# Nanobody mutations at the surface of an N-acetyltransferase

The target is an N-acetyltransferase from Bacillales.

Target sequence: MKRIREAKEVDMEVVYMMGYDVWGENISSQDYIAMCNESSKYKRGIWYALEESNTKNLLCSLIVYKLNPSENMIVRGIGSIATPKPLRNRGYASFLIKEVINQLERNDQCDLIFFV

Starting nanobody, numbered straight along the chain rather than by an antibody scheme: QVQLQESGGGLVQAGGSLRLSCAASGTDSPILRMGWYRQAPGKEREFVAAIYLSGSTDYADSVKGRFTISRDNAKNTVYLQMNSLKPEDTAVYYCAVMLADFSDSGELNYWGQGTQVTVSS

Every structure and outcome here comes from computation, and none has been measured.

## CDR1 and the CDR3 margin

Trial 1 mutates the binder's proline 30 to aspartate. This CDR1 proline only grazes target Ser29. Would the variant lose its grip on the target?

Prediction: No, its grip would tighten. Asp30 hydrogen-bonds to target Ser29, and the likely benefit is a carboxylate that can engage a polar partner as proline cannot. This becomes the running best.

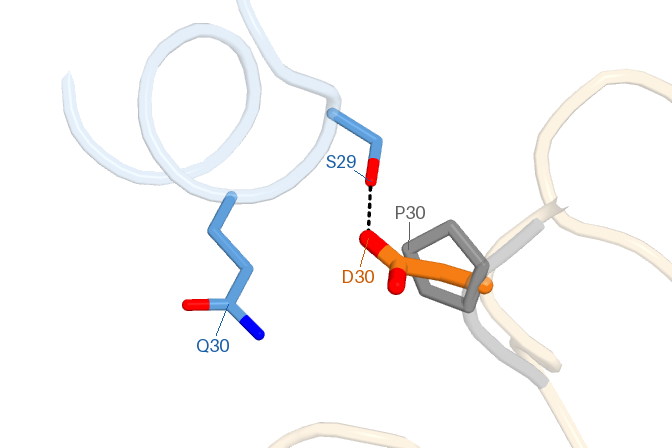
Proline 30 to aspartate beside target Ser29 and Gln30, with the old side chain gray, the new one orange and target residues blue. Only one of the repeated predictions is pictured each time, with dashes for its possible hydrogen bonds; the text follows the consensus of the predictions, so the two can differ.

Trial 2 changes aspartate 30 back to proline, with glutamate 107 to aspartate and asparagine 109 to alanine in CDR3. The old residues respectively bond to target Ser29, skim Pro86 and skim Asn57. Would this bind any differently from the running best?

Prediction: Yes, much more weakly. The hydrogen bond goes, and neither shortened CDR3 side chain keeps a steady contact. Undoing trial 1 probably explains some of the loss.

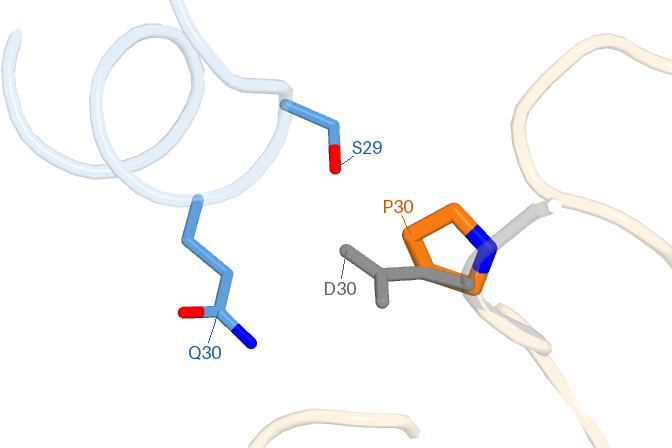
Aspartate 30 to proline, near target Ser29 and Gln30.

## Binder Arg33 and its CDR2 neighbors

Trial 3 combines arginine 33 to asparagine, leucine 53 to glycine and serine 56 to asparagine. Arg33 hydrogen-bonds to target Asn57, Leu53 rests on target Gln30 while its backbone bonds to Glu13, and Ser56 lies against target Val10. Can we order this without worrying about losing binding?

Prediction: No, binding likely drops sharply. No reliable binding arrangement emerges. Asparagine may lack arginine's reach, and glycine may loosen the CDR2 backbone, but the effects cannot be separated.

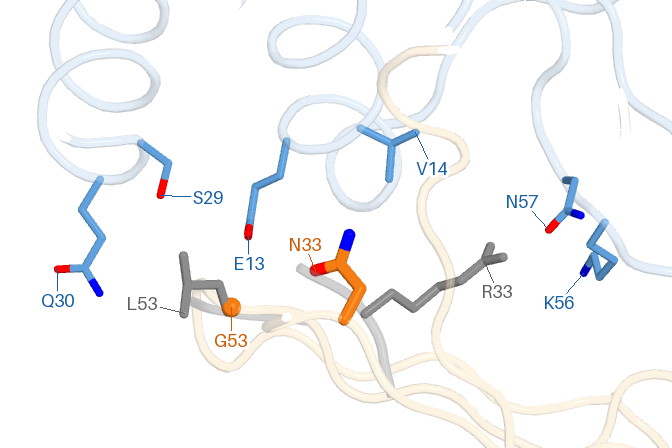
Arginine 33 to asparagine and leucine 53 to glycine, overlaid on the earlier pose with target Glu13, Val14, Gln30 and Asn57.

Trial 4 pairs arginine 33 to serine with tyrosine 52 to leucine. Arg33 bonds to target Asn57, and Tyr52 covers target Val10 and Val14. For binding, is this an upgrade or a downgrade?

Prediction: A large downgrade. The binder shifts to another pose, with Ser33 against target Pro69 and Leu52 among target Met73, Val75, Asp111 and Leu112. Shrinking both side chains seems to remove anchors for the original site.

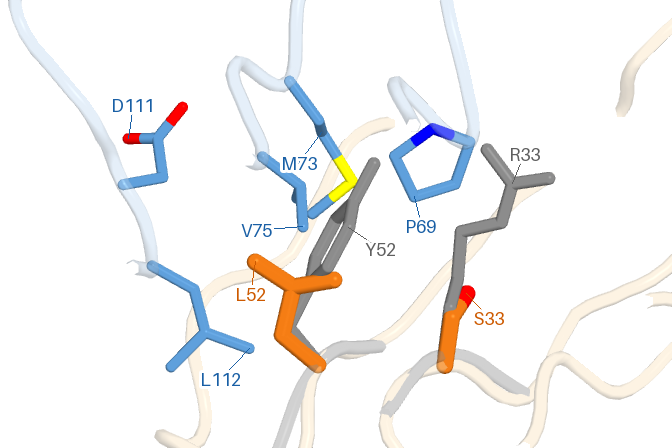
Tyrosine 52 to leucine and arginine 33 to serine, with the old binder overlaid on the new pose near target Pro69, Met73, Val75, Asp111 and Leu112.

## The target's hydrophobic patch and polar rim

Trial 5 mutates glutamate 107 to tryptophan. The glutamate makes only glancing contact with target Pro86. Would this variant lose its grip?

Prediction: Yes, its grip would loosen greatly. Trp107 does pack against target Val14, Met18, Pro84 and Leu87. However, binder Met98, Phe102 and Leu108 already cover those residues in the running best, so the large ring may compete with them for space.

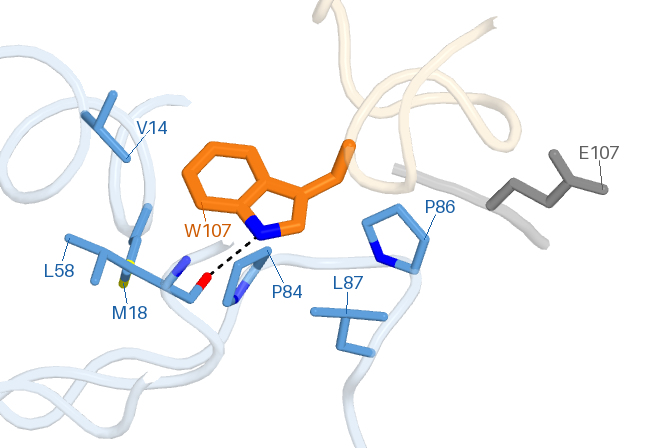
Glutamate 107 to tryptophan, with the old binder overlaid on the new pose near target Val14, Met18, Pro84 and Leu87.

Trial 6 makes serine 54 to histidine and serine 103 to proline. Ser54 bonds to target Glu13 through both backbone and side chain, while Ser103 has no lasting contact. Would binding differ from the running best?

Prediction: Yes, it would be weaker. His54 bonds to and packs against target Glu13, and Pro103 brushes target Pro86. But the backbone bond at 54 disappears, as does binder Leu53's contact with target Gln30, suggesting that CDR2 sits less well.

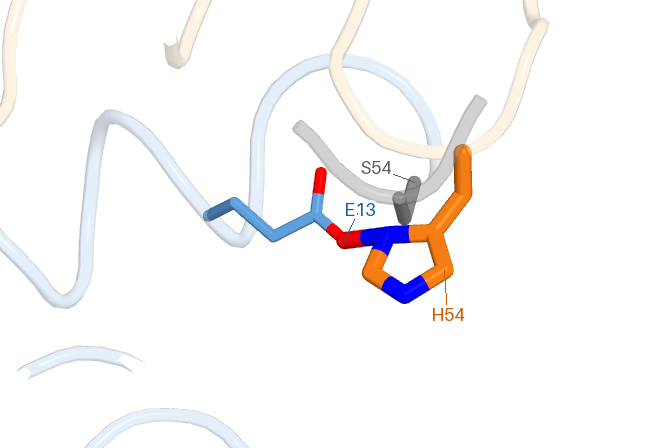
Serine 54 to histidine, beside target Glu13.

Trial 7 brings leucine 32 to isoleucine, aspartate 58 to glutamate and asparagine 109 to aspartate. Leu32 nestles against target Glu13, Val14 and Met17, Asp58 forms a salt bridge with target Lys56, and Asn109 grazes target Asn57. Can we order it without risking binding?

Prediction: No, expect a steep drop. Ile32 loses target Glu13, Asp109 still only grazes, and binder Glu44 loses a hydrogen bond to target Asn54. Glu58 switches to target Lys8 and touches Val10, but approaches the like-charged Asp11. That repulsion and isoleucine's different branching may both contribute.

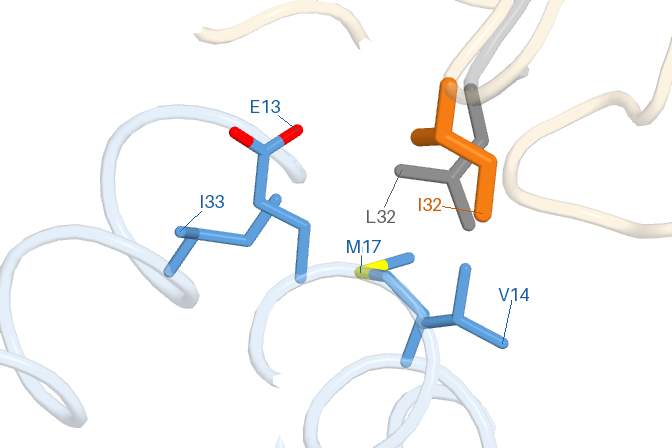
Leucine 32 to isoleucine, among target Glu13, Val14, Met17 and Ile33.

Trial 8 makes leucine 53 to valine, aspartate 58 to lysine and serine 103 to threonine. Leu53 contacts target Glu13 and Gln30, Asp58 pairs with target Lys56, and Ser103 holds nothing steadily. Upgrade or downgrade?

Prediction: A severe downgrade, with no trustworthy pose. Lys58 would put a positive charge near target Lys8 and Lys56, a plausible source of repulsion, though the other mutations may share responsibility.

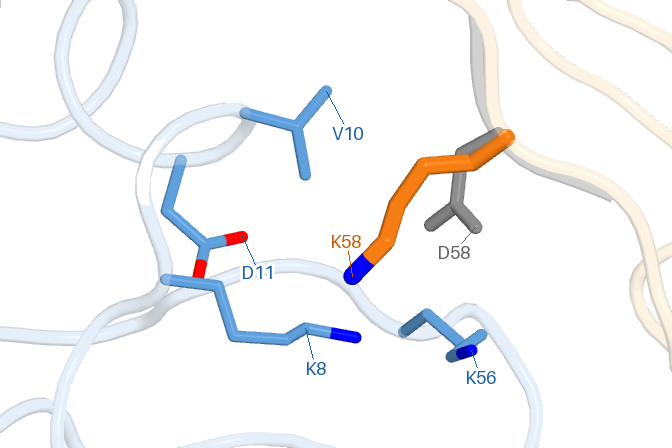
Aspartate 58 to lysine, overlaid on the earlier pose with target Lys8, Val10, Asp11 and Lys56.

Trial 9 mutates alanine 100 to threonine in CDR3. The alanine lightly touches target Met17 and Ser29. Would the grip suffer?

Prediction: Yes, it would loosen. Thr100 packs more fully against both residues, so the contacts alone do not explain the loss. A branched side chain may crowd this spot or strain the loop.

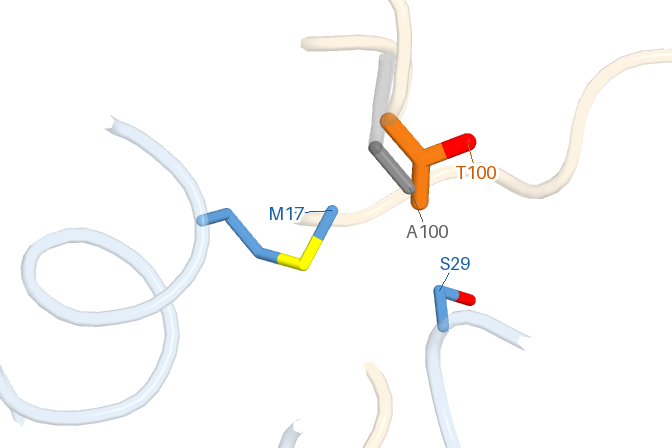
Alanine 100 to threonine, beside target Met17 and Ser29.

Trial 10 combines arginine 33 to tyrosine, aspartate 58 to glutamate and aspartate 104 to glutamate. Arg33 and Asp58 engage target Asn57 and Lys56 respectively, while Asp104 has no stable partner. Would this bind differently from the running best?

Prediction: Yes, far more weakly, and its placement is uncertain. Like trials 3 and 4, it gives up Arg33, which points to that residue's importance, although none of them changes it alone.

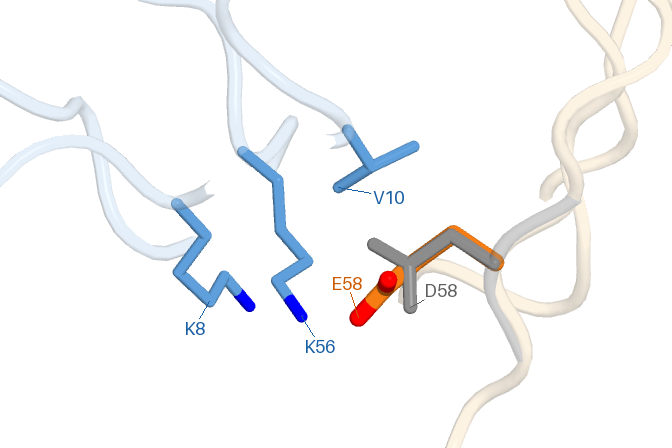
Aspartate 58 to glutamate, overlaid on the earlier pose with target Lys8, Val10 and Lys56.

## Around target Met17 and Ser29

Trial 11 makes leucine 32 to asparagine, threonine 57 to phenylalanine and phenylalanine 102 to serine. Leu32 covers target Glu13, Val14 and Met17, Thr57 skims target Val10, and Phe102 spans target Met17, Met18, Pro84 and Pro86. Is it safe to order without losing binding?

Prediction: No, binding likely falls a long way. No dependable pose remains. Two hydrophobic side chains facing target Met17 turn polar, which probably leaves that nonpolar surface poorly covered.

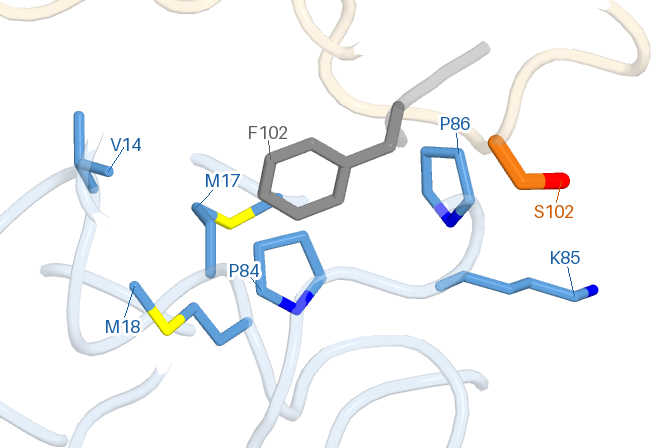
Phenylalanine 102 to serine, near target Met17, Met18, Pro84 and Pro86.

Trial 12 makes just leucine 32 to phenylalanine, at the same contact with target Glu13, Val14 and Met17. Is that an upgrade or a downgrade?

Prediction: A major downgrade. This single mutation leaves the binder without a convincing pose. Phenylalanine is also hydrophobic, so shape seems to matter: the space may fit leucine but not a rigid ring.

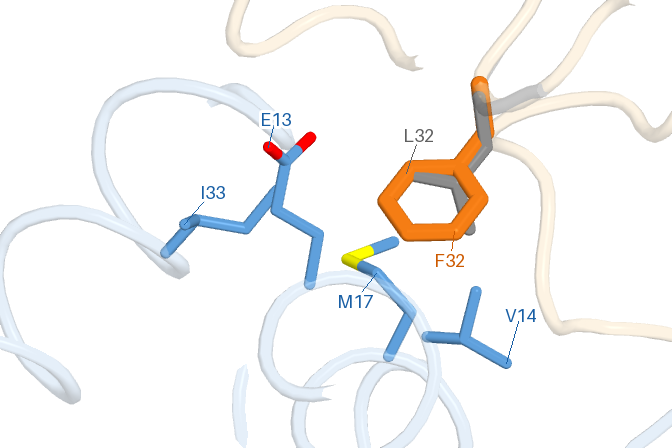
Leucine 32 to phenylalanine, overlaid on the earlier pose with target Glu13, Val14, Met17 and Ile33.

Trial 13 mutates aspartate 30 to asparagine. The aspartate hydrogen-bonds to target Ser29. Would the variant lose grip?

Prediction: Yes, its hold would weaken. Asn30 bonds to target Gln30 instead. Since aspartate outdoes both proline and its own neutral counterpart, its charge or bonding geometry probably suits this edge.

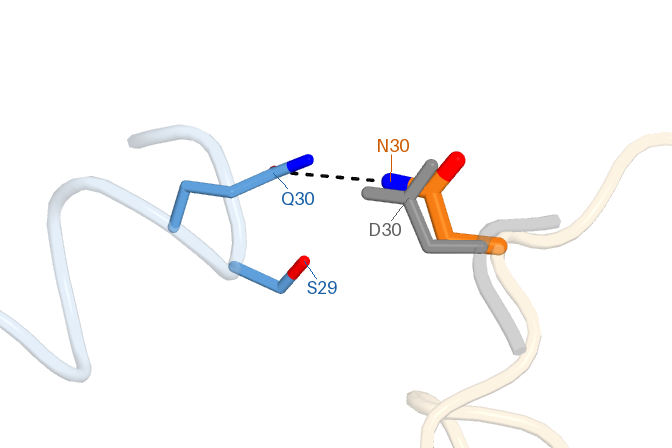
Aspartate 30 to asparagine, beside target Ser29 and Gln30.

## Along CDR3 and the CDR2 tip

Trial 14 pairs aspartate 101 to asparagine with glycine 106 to leucine. Asp101 has no consistent contact, and Gly106 brushes target Pro86 and Arg90. Would this bind differently from the running best?

Prediction: Yes, more strongly. Asn101 settles against target Tyr20, while Leu106 only skims target Pro86. A neutral amide may approach the ring more easily than a carboxylate, though neither mutation is tested alone. Both carry forward in the new running best.

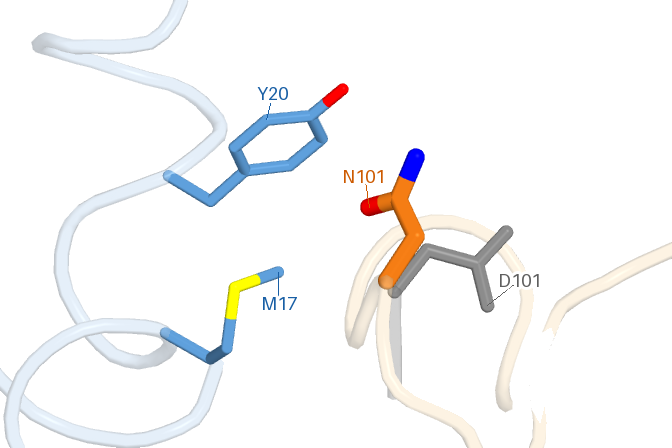
Aspartate 101 to asparagine, near target Met17 and Tyr20.

Trial 15 makes serine 54 to leucine, leucine 106 to proline and asparagine 109 to glutamine. Ser54 bonds twice to target Glu13, Leu106 skims target Pro86, and Asn109 now hydrogen-bonds to target Asn57. Can we order this without fear of losing binding?

Prediction: Yes, binding should improve. Leu54 keeps the backbone bond and packs against target Glu13, Gln30 and Ile33. Pro106 and Gln109 make only faint contacts, and binder Asp30 and Asp58 lose their bonds to target Ser29 and Lys56. The added packing may outweigh those losses, and proline may stiffen CDR3. All three mutations enter the running best.

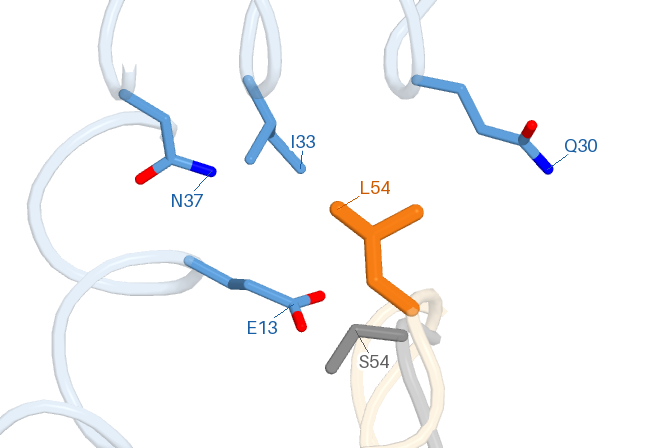
Serine 54 to leucine, among target Glu13, Gln30, Ile33 and Asn37.

Trial 16 combines methionine 98 to glycine, phenylalanine 102 to tyrosine and serine 105 to alanine. Met98 rests on target Val14, Phe102 on target Met17, Met18 and Pro84, and Ser105 grazes target Pro86. Upgrade or downgrade?

Prediction: A substantial downgrade. Gly98 and Ala105 hold no steady contacts, and Tyr102 lies against target Pro84 and Pro86, leaving both methionines. Binder Tyr37 stops packing on target Thr55, although Asp30 regains its bond to target Ser29. Lost hydrophobic packing is the likely cost.

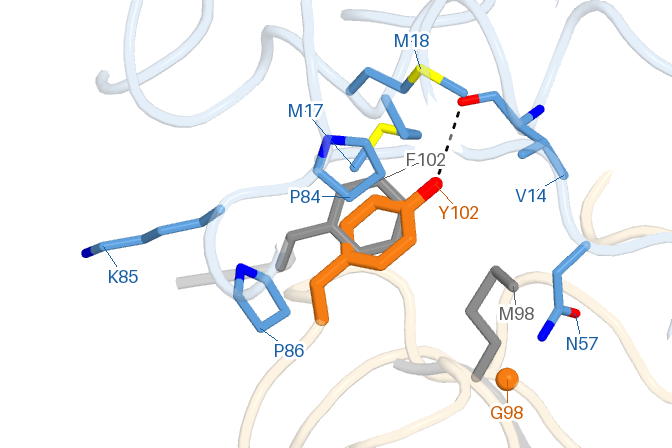
Phenylalanine 102 to tyrosine and methionine 98 to glycine, near target Val14, Met17, Met18, Pro84 and Pro86.

Trial 17 makes serine 103 to alanine and proline 106 to valine. Ser103 lightly touches target Asp21 and Lys85, and Pro106 brushes target Pro86. Would the grip slacken?

Prediction: No, it stays about the same. The same glancing contacts persist, suggesting that these positions are peripheral and that proline's rigidity is not essential. The running best is kept.

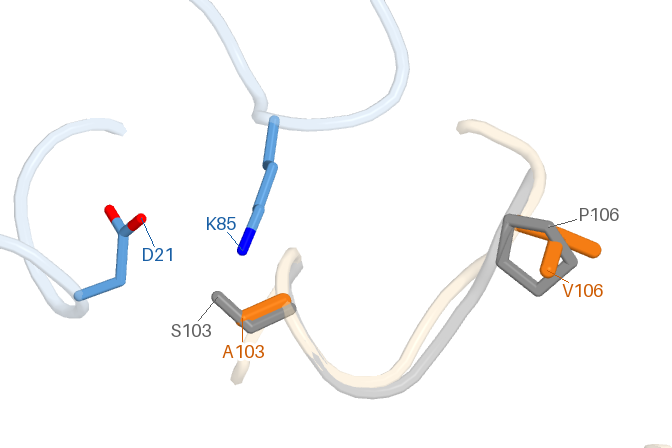
Serine 103 to alanine and proline 106 to valine, with target Asp21 and Lys85.

Trial 18 mutates leucine 54 to arginine. Leu54 packs against target Glu13, Gln30 and Ile33, with a backbone bond to Glu13. Would binding differ from the running best?

Prediction: No, essentially no differently. Arg54 keeps the backbone bond and the packing on target Glu13 and Ile33 but leaves Gln30, while binder Asp58 regains its salt bridge to target Lys56. Arginine's long carbon stem may stand in for leucine. The running best stays.

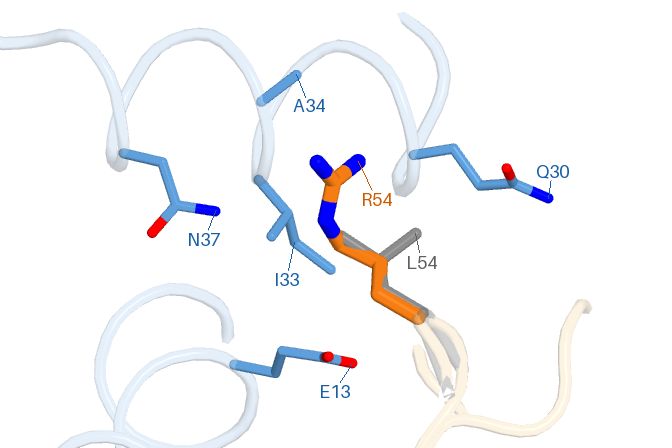
Leucine 54 to arginine, near target Glu13, Gln30, Ile33 and Asn37.

## What the target wants

The best design overall comes from trial 15. It differs from the start by proline 30 to aspartate, serine 54 to leucine, aspartate 101 to asparagine, glycine 106 to proline and asparagine 109 to glutamine. It is predicted to bind far better than the start, with a confidently modelled interface.

Final nanobody: QVQLQESGGGLVQAGGSLRLSCAASGTDSDILRMGWYRQAPGKEREFVAAIYLLGSTDYADSVKGRFTISRDNAKNTVYLQMNSLKPEDTAVYYCAVMLANFSDSPELQYWGQGTQVTVSS

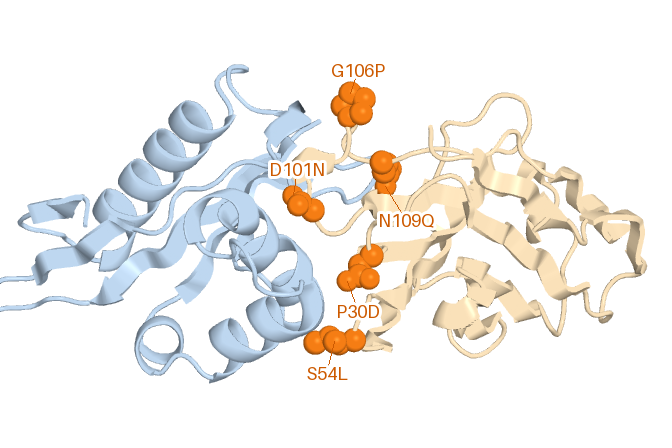
The final complex, with the target pale blue, the binder pale orange and the side chains that differ from the start as orange spheres.

The predictions favor keeping a closely fitted hydrophobic center. Binder Leu32, Tyr52, Met98, Phe102 and Leu108 together cover target Val10, Val14, Met17, Met18, Pro84 and Leu87. On one flank, binder Arg33 and framework Tyr37 hydrogen-bond to target Asn57 and the Thr55 backbone, while framework Phe47 rests on target Lys56. On the other, the backbone at binder positions 53 and 54 bonds to target Glu13.

Around that center, they favor aspartate at binder position 30, a neutral amide at 101 beside target Tyr20, and leucine or arginine at 54, long enough to reach target Ile33. Aspartate remains the choice at 58, although its salt bridge appears dispensable, and positions 103 and 106 allow some freedom.

The clearest things to avoid, each tested alone, are phenylalanine at 32, tryptophan at 107, threonine at 100 and asparagine at 30. Combined mutations also argue against replacing Arg33, putting a positive charge at 58, or making the central side chains smaller or more polar. Added contact appears to help where it reaches uncovered target surface without crowding the center.